Designing a nanobody against a DUF2949 domain-containing protein

Target, a DUF2949 domain-containing protein from Cyanophyceae: MTIHTKQGGELQMSPSTYSRLIHFLQEDLSISAASLAVALRHREQDPGPLPMILWQYGLITLDQLEQIYDWMESA

Starting nanobody, numbered sequentially along the chain: EVQLLESGGGLVQAGDSLRLSCAASGRTSRIYAMGWFRQAPGKEREFVAAIKVIGGSTYYADSVKGRFTISRDNAKNTVYLQMNSLKPEDTAIYYCAAKRASPSSDLYSPELYNYWGQGTQVTVSS

This is the structural model for those sequences.
Amino acid sequence: MTIHTKQGGELQMSPSTYSRLIHFLQEDLSISAASLAVALRHREQDPGPLPMILWQYGLITLDQLEQIYDWMESA
Amino acid sequence: EVQLLESGGGLVQAGDSLRLSCAASGRTSRIYAMGWFRQAPGKEREFVAAIKVIGGSTYYADSVKGRFTISRDNAKNTVYLQMNSLKPEDTAIYYCAAKRASPSSDLYSPELYNYWGQGTQVTVSS
């Protein structure tokens, strides 16, 4: 249950679960497609977990970051 | 870690209104959605209404649509259930529940909720 709390956070996620995470970010947290694209582009140049990249660039609040990790732990 | 306290239950007559409150305390940043469930004697606990913390989307059981309204006060971490046009079949113990974020979008299943209040009795007499 806690395997998603390792480094990376997304390394053990199935493709379908990853797609559902992206949907959660967009639909429930209202992260725009443009903001997500920016975060994904920076992730390629500065590797790290997507939620931390979103936080680093001010695209989500700390409460939202906690919700993302709760989501991932339940995956 | 998250505590839920219901209030506002009581005895009313059919057609009356009643407002339930649920105050959340503790690590409330972990709450993705809050909801109300009810259980009548001899019946299974059933979904009544839910509200997402972010965005404020609301969801209702068909049996209460148009009569019940769920709302939330972000500043107080409190959820309300306004119950209008009450019927004897609304008689039940009403439970407040809170859910953490998860891949399931299901807000209707009680087993998916992580935190529960002790319940408050609502009795509607004819």

All structures and binding outcomes here are computed predictions, not measurements.

1. Problem: The starting nanobody is the parent. What follows from Y32->S in CDR1, I54->R in CDR2 and P103->I in CDR3? Solution: Predicted affinity is essentially unchanged, so the parent stays. R54 rests against target D28, which I54 only grazed. I103 keeps proline's packing on target W71, S74 and A75, adding packing on R20 and a backbone hydrogen bond to S74. However, the small serine loses Y32's hold on target F24 and D28, and binder K52 loses its salt bridge to D28. Gains and losses may cancel.

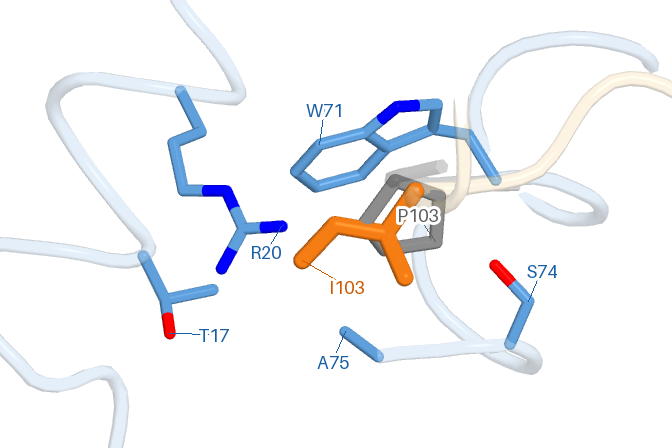
P103->I beside target T17, R20, W71, S74 and A75, with the old side chain gray, the new one orange and target residues blue. In every panel, a dashed line is a polar contact in that particular model; the discussion ignores those that don't recur across predictions.

2. Problem: What do R27->D in CDR1, K52->R and P103->Q do? Solution: The mutant is predicted to bind far more weakly, and no reliable complex emerges. Parent R27 forms a salt bridge with target E66, which aspartate could repel. Polar glutamine may also suit target W71 less well than proline does.

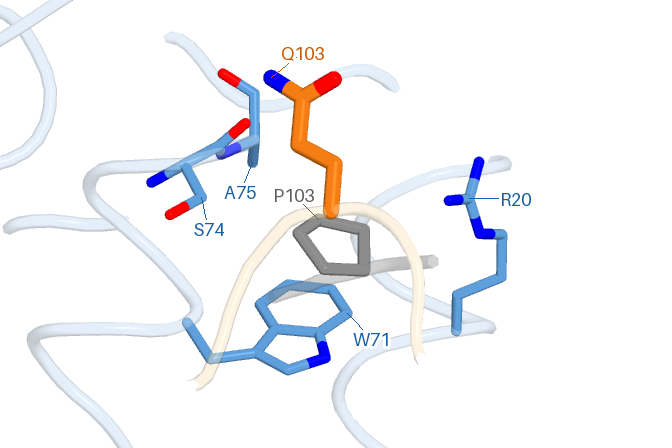
P103->Q, overlaid on the parent's pose, with target R20, W71, S74 and A75.

3. Problem: How does the parent respond to Y32->W, R100->E in CDR3 and P103->L? Solution: Predicted affinity decreases sharply, and the binding position becomes uncertain. R100 pairs with target D70 and E73, so glutamate plausibly turns attraction into repulsion. Tryptophan also lacks the hydroxyl that Y32 can offer target D28.

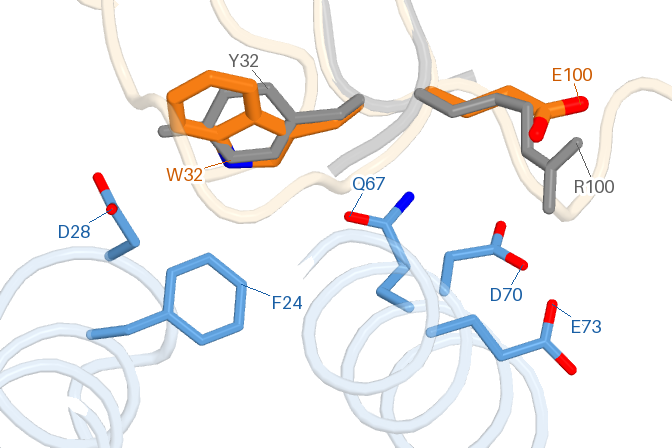
Y32->W and R100->E, overlaid on the parent's pose, with target F24, D28, Q67, D70 and E73.

4. Problem: What happens with S29->H in CDR1, I54->R and P103->I? Solution: Predicted affinity increases, and this mutant becomes the parent. H29 keeps serine's hydrogen bond to target E66, adds packing on D63 and bonds to Q67 through its backbone. R54 hydrogen-bonds to the backbone of target D28 and L29 and lies against L29. I103 adds packing on target R20 and backbone bonds to R20 and S74, though binder R100 lets go of E73. Mutant 1 shares two of these swaps, so the difference lies in gaining H29, keeping Y32, or both.

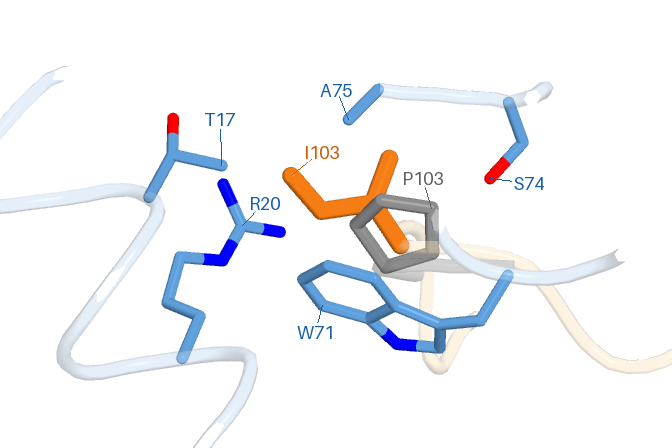
P103->I among target T17, R20, W71, S74 and A75.

5. Problem: How do R30->E in CDR1, R54->Y and S102->P in CDR3 fare? Solution: They are expected to hurt badly, leaving no trustworthy structure. Glutamate puts a like charge where R30 pairs with target D70. Tyrosine cannot copy arginine's array of hydrogen-bond donors, and proline may distort the backbone through which S102 bonds to target W71.

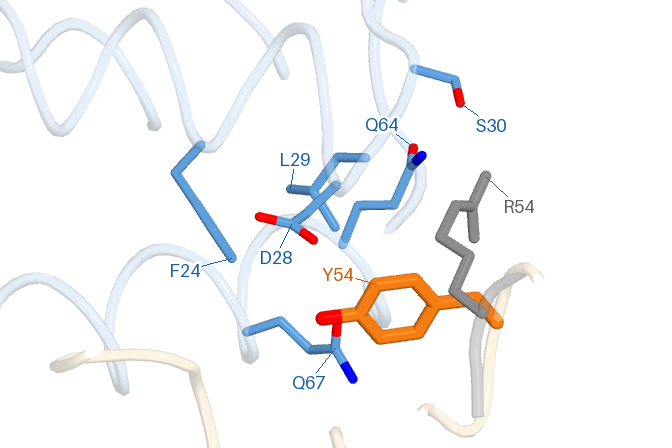
R54->Y, overlaid on the parent's pose, with target F24, D28, L29, S30, Q64 and Q67.

6. Problem: What is the effect of R27->K, H29->V and R54->G? Solution: The mutant is predicted to bind more weakly. K27 forms a salt bridge with target E66, where this parent's R27 has no lasting contact. But V29 keeps only the packing on target D63, losing the bonds to E66 and Q67, and G54 loses hold of target D28 and L29. These losses apparently outweigh the new bridge.

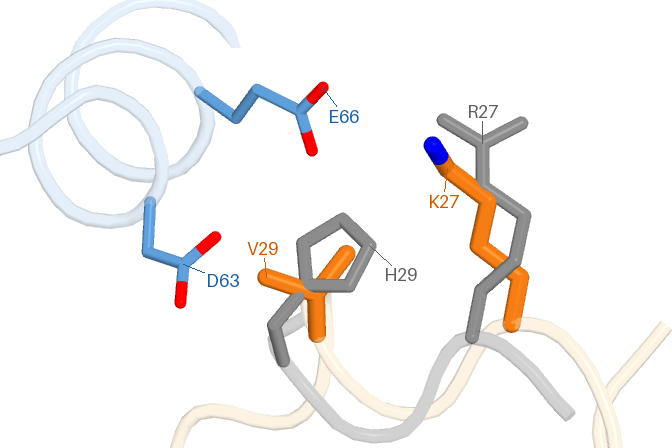
H29->V and R27->K near target D63 and E66.

7. Problem: Where do R27->M, K52->R and R54->T lead? Solution: Predicted affinity decreases. Neither residue at binder position 27 engages the target steadily, and R52 preserves lysine's salt bridge to target D28. The clearest loss is at position 54, where threonine only brushes D28 and seems too short to reach the backbone that arginine binds.

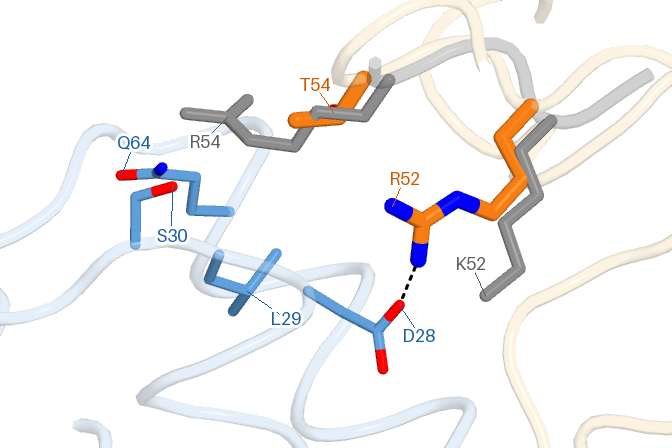
R54->T and K52->R near target D28, L29, S30 and Q64.

8. Problem: What comes of R30->K, I31->V in CDR1 and K52->G? Solution: Binding is predicted to be much weaker, with no dependable placement. Glycine removes K52's salt bridge to target D28. The other swaps are conservative, but could disturb R30's pairing with target D70 and I31's backbone bond to target Q67.

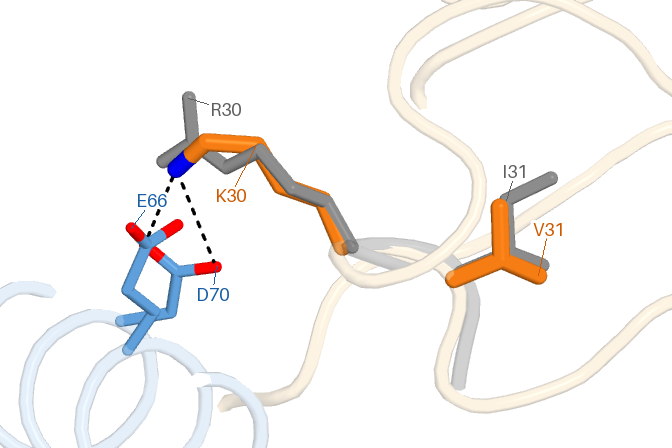
R30->K and I31->V with target E66 and D70.

9. Problem: How do R30->E, R54->W and S102->N compare with the parent? Solution: Predicted affinity falls steeply, and the complex is poorly defined. As in mutant 5, an acid replaces the partner of target D70, and a rigid ring replaces the flexible arginine beside target D28 and L29. Asparagine might also crowd target W71.

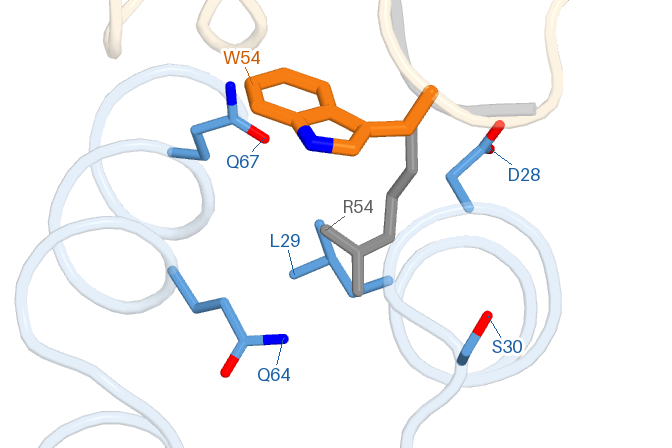
R54->W, overlaid on the parent's pose, with target D28, L29, S30, Q64 and Q67.

10. Problem: What happens when CDR3 takes A101->Y, I103->Y and S104->Y? Solution: This mutant is predicted to bind more tightly and becomes the parent. Where A101 touches target F24 and W71, Y101 spreads across F24, L29 and Q67. Y103 retains isoleucine's contacts and adds a hydrogen bond to target R20, while Y104 merely skims S74. Binder R54 and S102 gain hydrogen bonds to target S30 and S74, respectively. In exchange, binder I31, Y32 and K52 lose their links to target Q67, F24 and D28, in that order. Broad aromatic packing plausibly drives the gain, though no swap is tested alone.

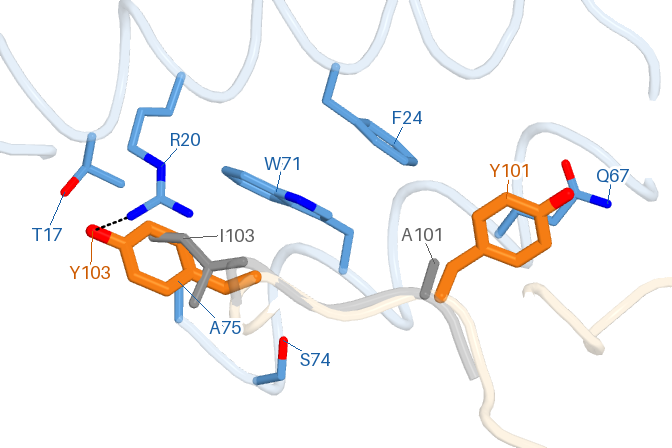
I103->Y and A101->Y with target T17, R20, F24, Q67, W71, S74 and A75.

11. Problem: What do H29->L, Y101->F and S102->D bring? Solution: A large decrease in predicted affinity follows, without a credible binding arrangement. Leucine cannot reproduce histidine's side-chain hydrogen bonding to target E66. Aspartate brings negative charge near target D70, in place of a serine that bonds to W71 and S74. Phenylalanine keeps the ring at position 101 but drops the hydroxyl.

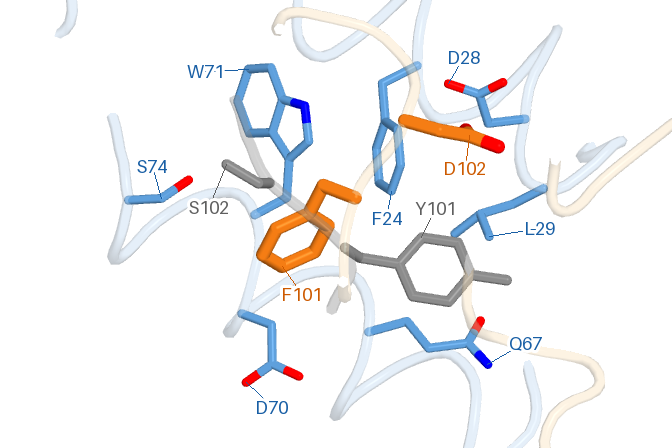
Y101->F and S102->D, overlaid on the parent's pose, with target F24, D28, L29, Q67, D70, W71 and S74.

12. Problem: How does a mutant with Y32->H, S102->Q and Y103->I perform? Solution: It is predicted to bind far more weakly, and its position is unresolved. Y32 now only grazes target D28, and I103 served in the previous parent, although it gives up tyrosine's extra bond to target R20. Suspicion therefore falls on glutamine, perhaps too long for serine's place beside target W71 and S74.

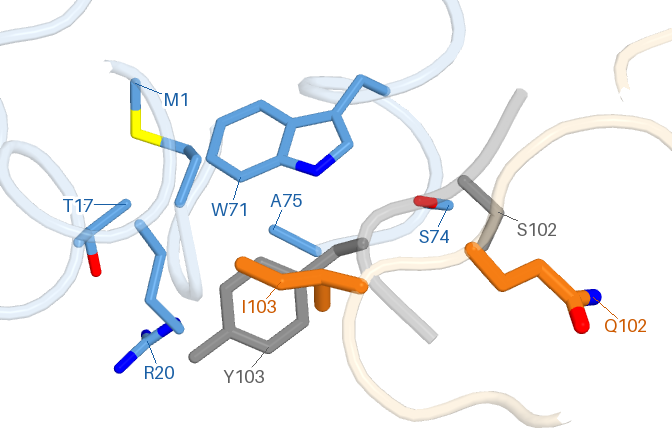
Y103->I and S102->Q with target M1, T17, R20, W71, S74 and A75.

13. Problem: What results from H29->Y, R100->Q and S102->I? Solution: The swaps are expected to hurt greatly, and no convincing complex forms. R100 has only a glancing contact with target D70 here, so the other swaps look more consequential. Tyrosine may overfill histidine's spot by target D63 and E66, and isoleucine lacks serine's hydroxyl for bonding to target S74.

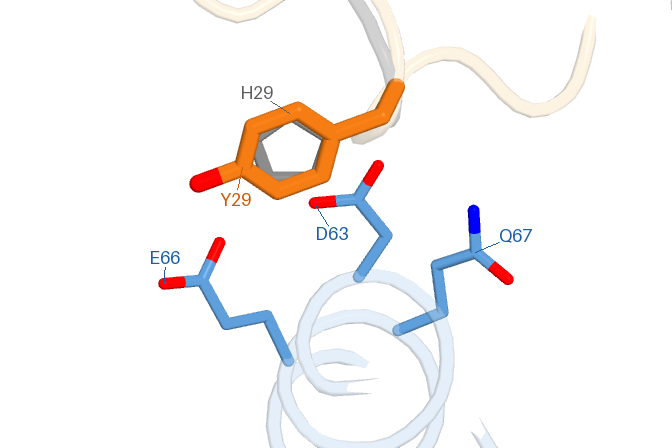
H29->Y, overlaid on the parent's pose, with target D63, E66 and Q67.

14. Problem: What is the outcome of H29->S, R54->Y and Y103->P? Solution: Predicted affinity decreases greatly, leaving the docking in doubt. Positions 29 and 103 revert to their starting residues, probably forfeiting packing on target D63 and R20. Tyrosine meanwhile displaces the arginine that bonds along target D28, L29 and S30.

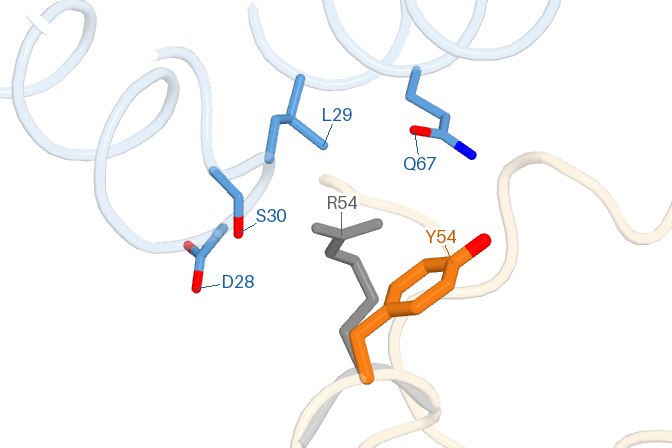
R54->Y, overlaid on the parent's pose, with target D28, L29, S30 and Q67.

15. Problem: What do R30->N, Y101->M and Y103->E do to the parent? Solution: Much weaker binding is predicted, with no well-supported structure. Neutral asparagine cannot form R30's salt bridge to target D70. The rings that cover target F24 and W71 also disappear, and glutamate is probably a poor match for the nonpolar faces of W71 and A75.

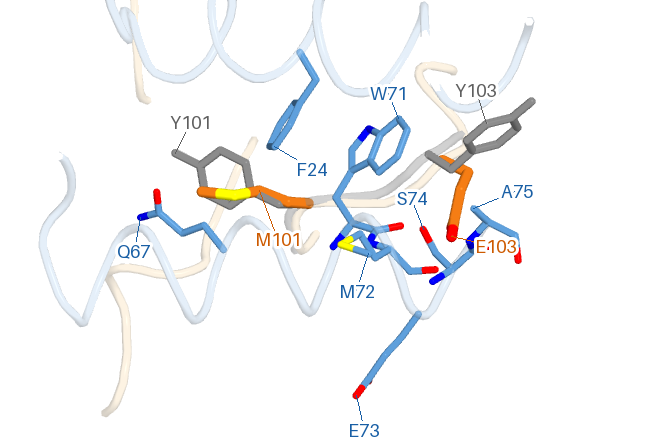
Y101->M and Y103->E, overlaid on the parent's pose, with target F24, Q67, W71, M72, E73, S74 and A75.

16. Problem: How do H29->S, Y101->F and Y103->R turn out? Solution: Predicted affinity decreases markedly, and the nanobody shifts on the target. S29 loses target E66, and F101 keeps target F24 and Q67 but loses L29. R103 hydrogen-bonds to the backbone of target W71, M72 and S74, yet packs only against W71. Binder S102 also loses its bond to S74. The new polar contacts seem unable to repay these losses.

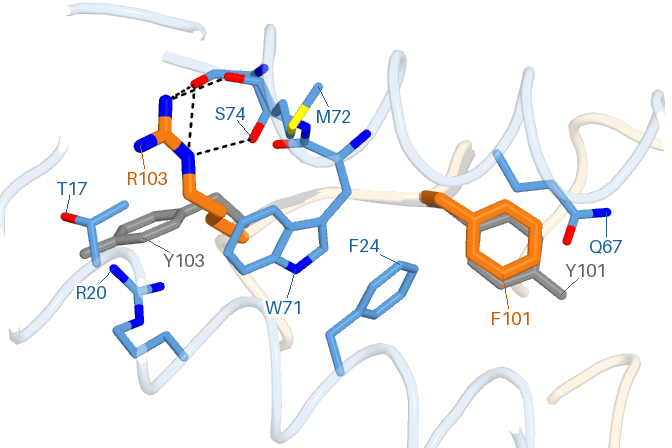
Y103->R and Y101->F with target T17, R20, F24, Q67, W71, M72 and S74.

17. Problem: What follows from R54->Y, R100->Y and Y103->W? Solution: The mutant is predicted to bind far more weakly and cannot be placed reliably. Losing both arginines removes positive charge facing an acidic surface, and probably R54's bonds to target D28, L29 and S30. Tryptophan is bulkier than Y103 and has no hydroxyl to offer target R20.

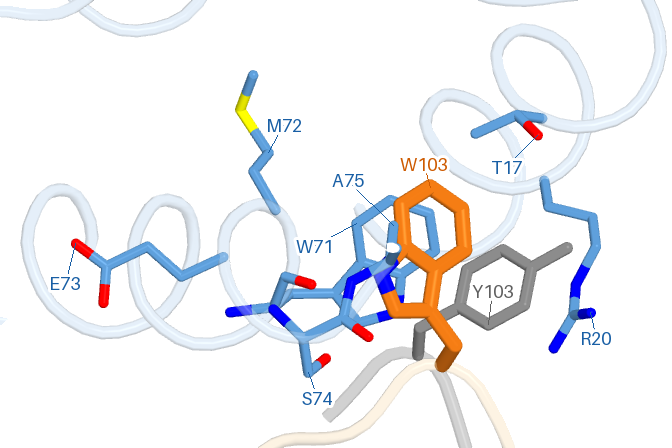
Y103->W, overlaid on the parent's pose, with target T17, R20, W71, M72, E73, S74 and A75.

18. Problem: What is the effect of R30->Q, R100->Q and Y101->E? Solution: Predicted affinity drops a long way, and the binding mode is unclear. Both arginines near target D70 become neutral, removing R30's salt bridge. Glutamate puts a charge where Y101 covers target F24 and L29, likely a costly trade on a hydrophobic patch.

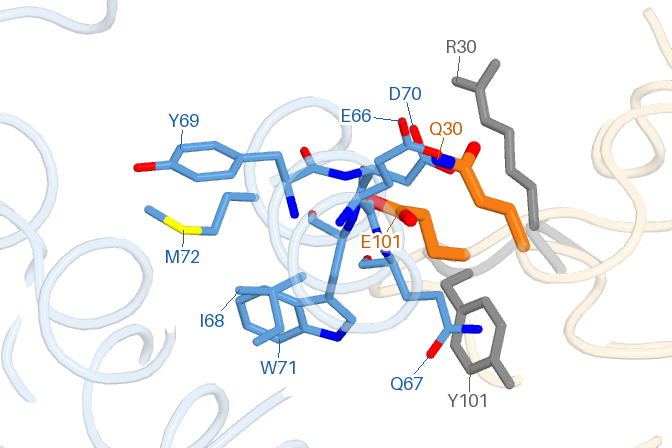
Y101->E and R30->Q, overlaid on the parent's pose, with target E66, Q67, I68, Y69, D70, W71 and M72.

19. Problem: How do H29->S, Y101->E and Y103->D fare? Solution: They are expected to hurt severely, and no secure placement is found. Acids replace the rings lying on target F24 and W71, probably sacrificing packing while adding negative charge against an acidic target. Serine also offers target D63 and E66 less surface than histidine.

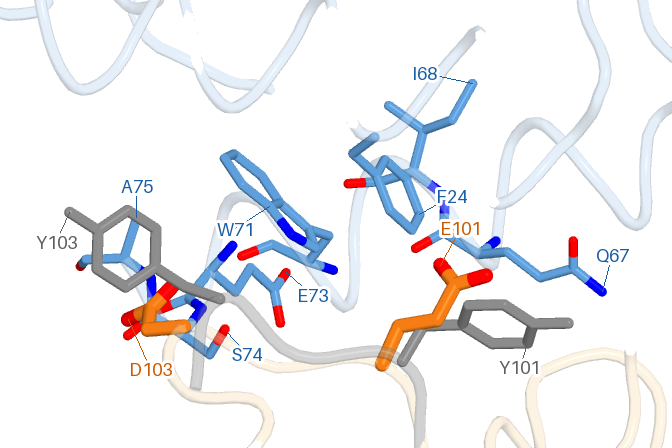
Y103->D and Y101->E, overlaid on the parent's pose, with target F24, Q67, I68, W71, E73, S74 and A75.

The best design is mutant 10, which carries S29->H, I54->R, A101->Y, P103->Y and S104->Y relative to the start. It is predicted to bind far more tightly than the starting nanobody, with a confidently modelled interface.

Final nanobody: EVQLLESGGGLVQAGDSLRLSCAASGRTHRIYAMGWFRQAPGKEREFVAAIKVRGGSTYYADSVKGRFTISRDNAKNTVYLQMNSLKPEDTAIYYCAAKRYSYYSDLYSPELYNYWGQGTQVTVSS

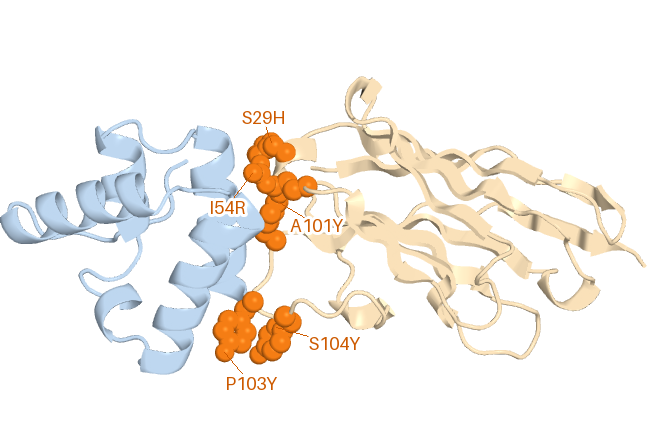
The whole final complex, with the target pale blue, the binder pale orange and side chains that differ from the start as orange spheres.

Against this target, the predictions favor aromatic packing from CDR3, flanked by basic and hydrogen-bonding side chains. Binder Y101 covers target F24, L29 and Q67, while binder Y103 lies across target R20, W71, S74 and A75 and hydrogen-bonds to R20. Between them, a small polar serine at 102 bonds to target W71 and S74. In CDR1, the favored residues are R27 and R30, paired with target E66 and D70, and H29, which meets target D63, E66 and Q67. In CDR2, position 54 is best served by arginine, whose long side chain bonds along the target's D28 to S30 stretch.

The predictions disfavor acids at binder positions 27, 30 and 100 to 103, short or aromatic residues at 54, and replacing R30, S102 or the tyrosines at 101 and 103. Because every mutant combines several swaps, these preferences are inferred from recurring patterns, and no single swap's contribution is established.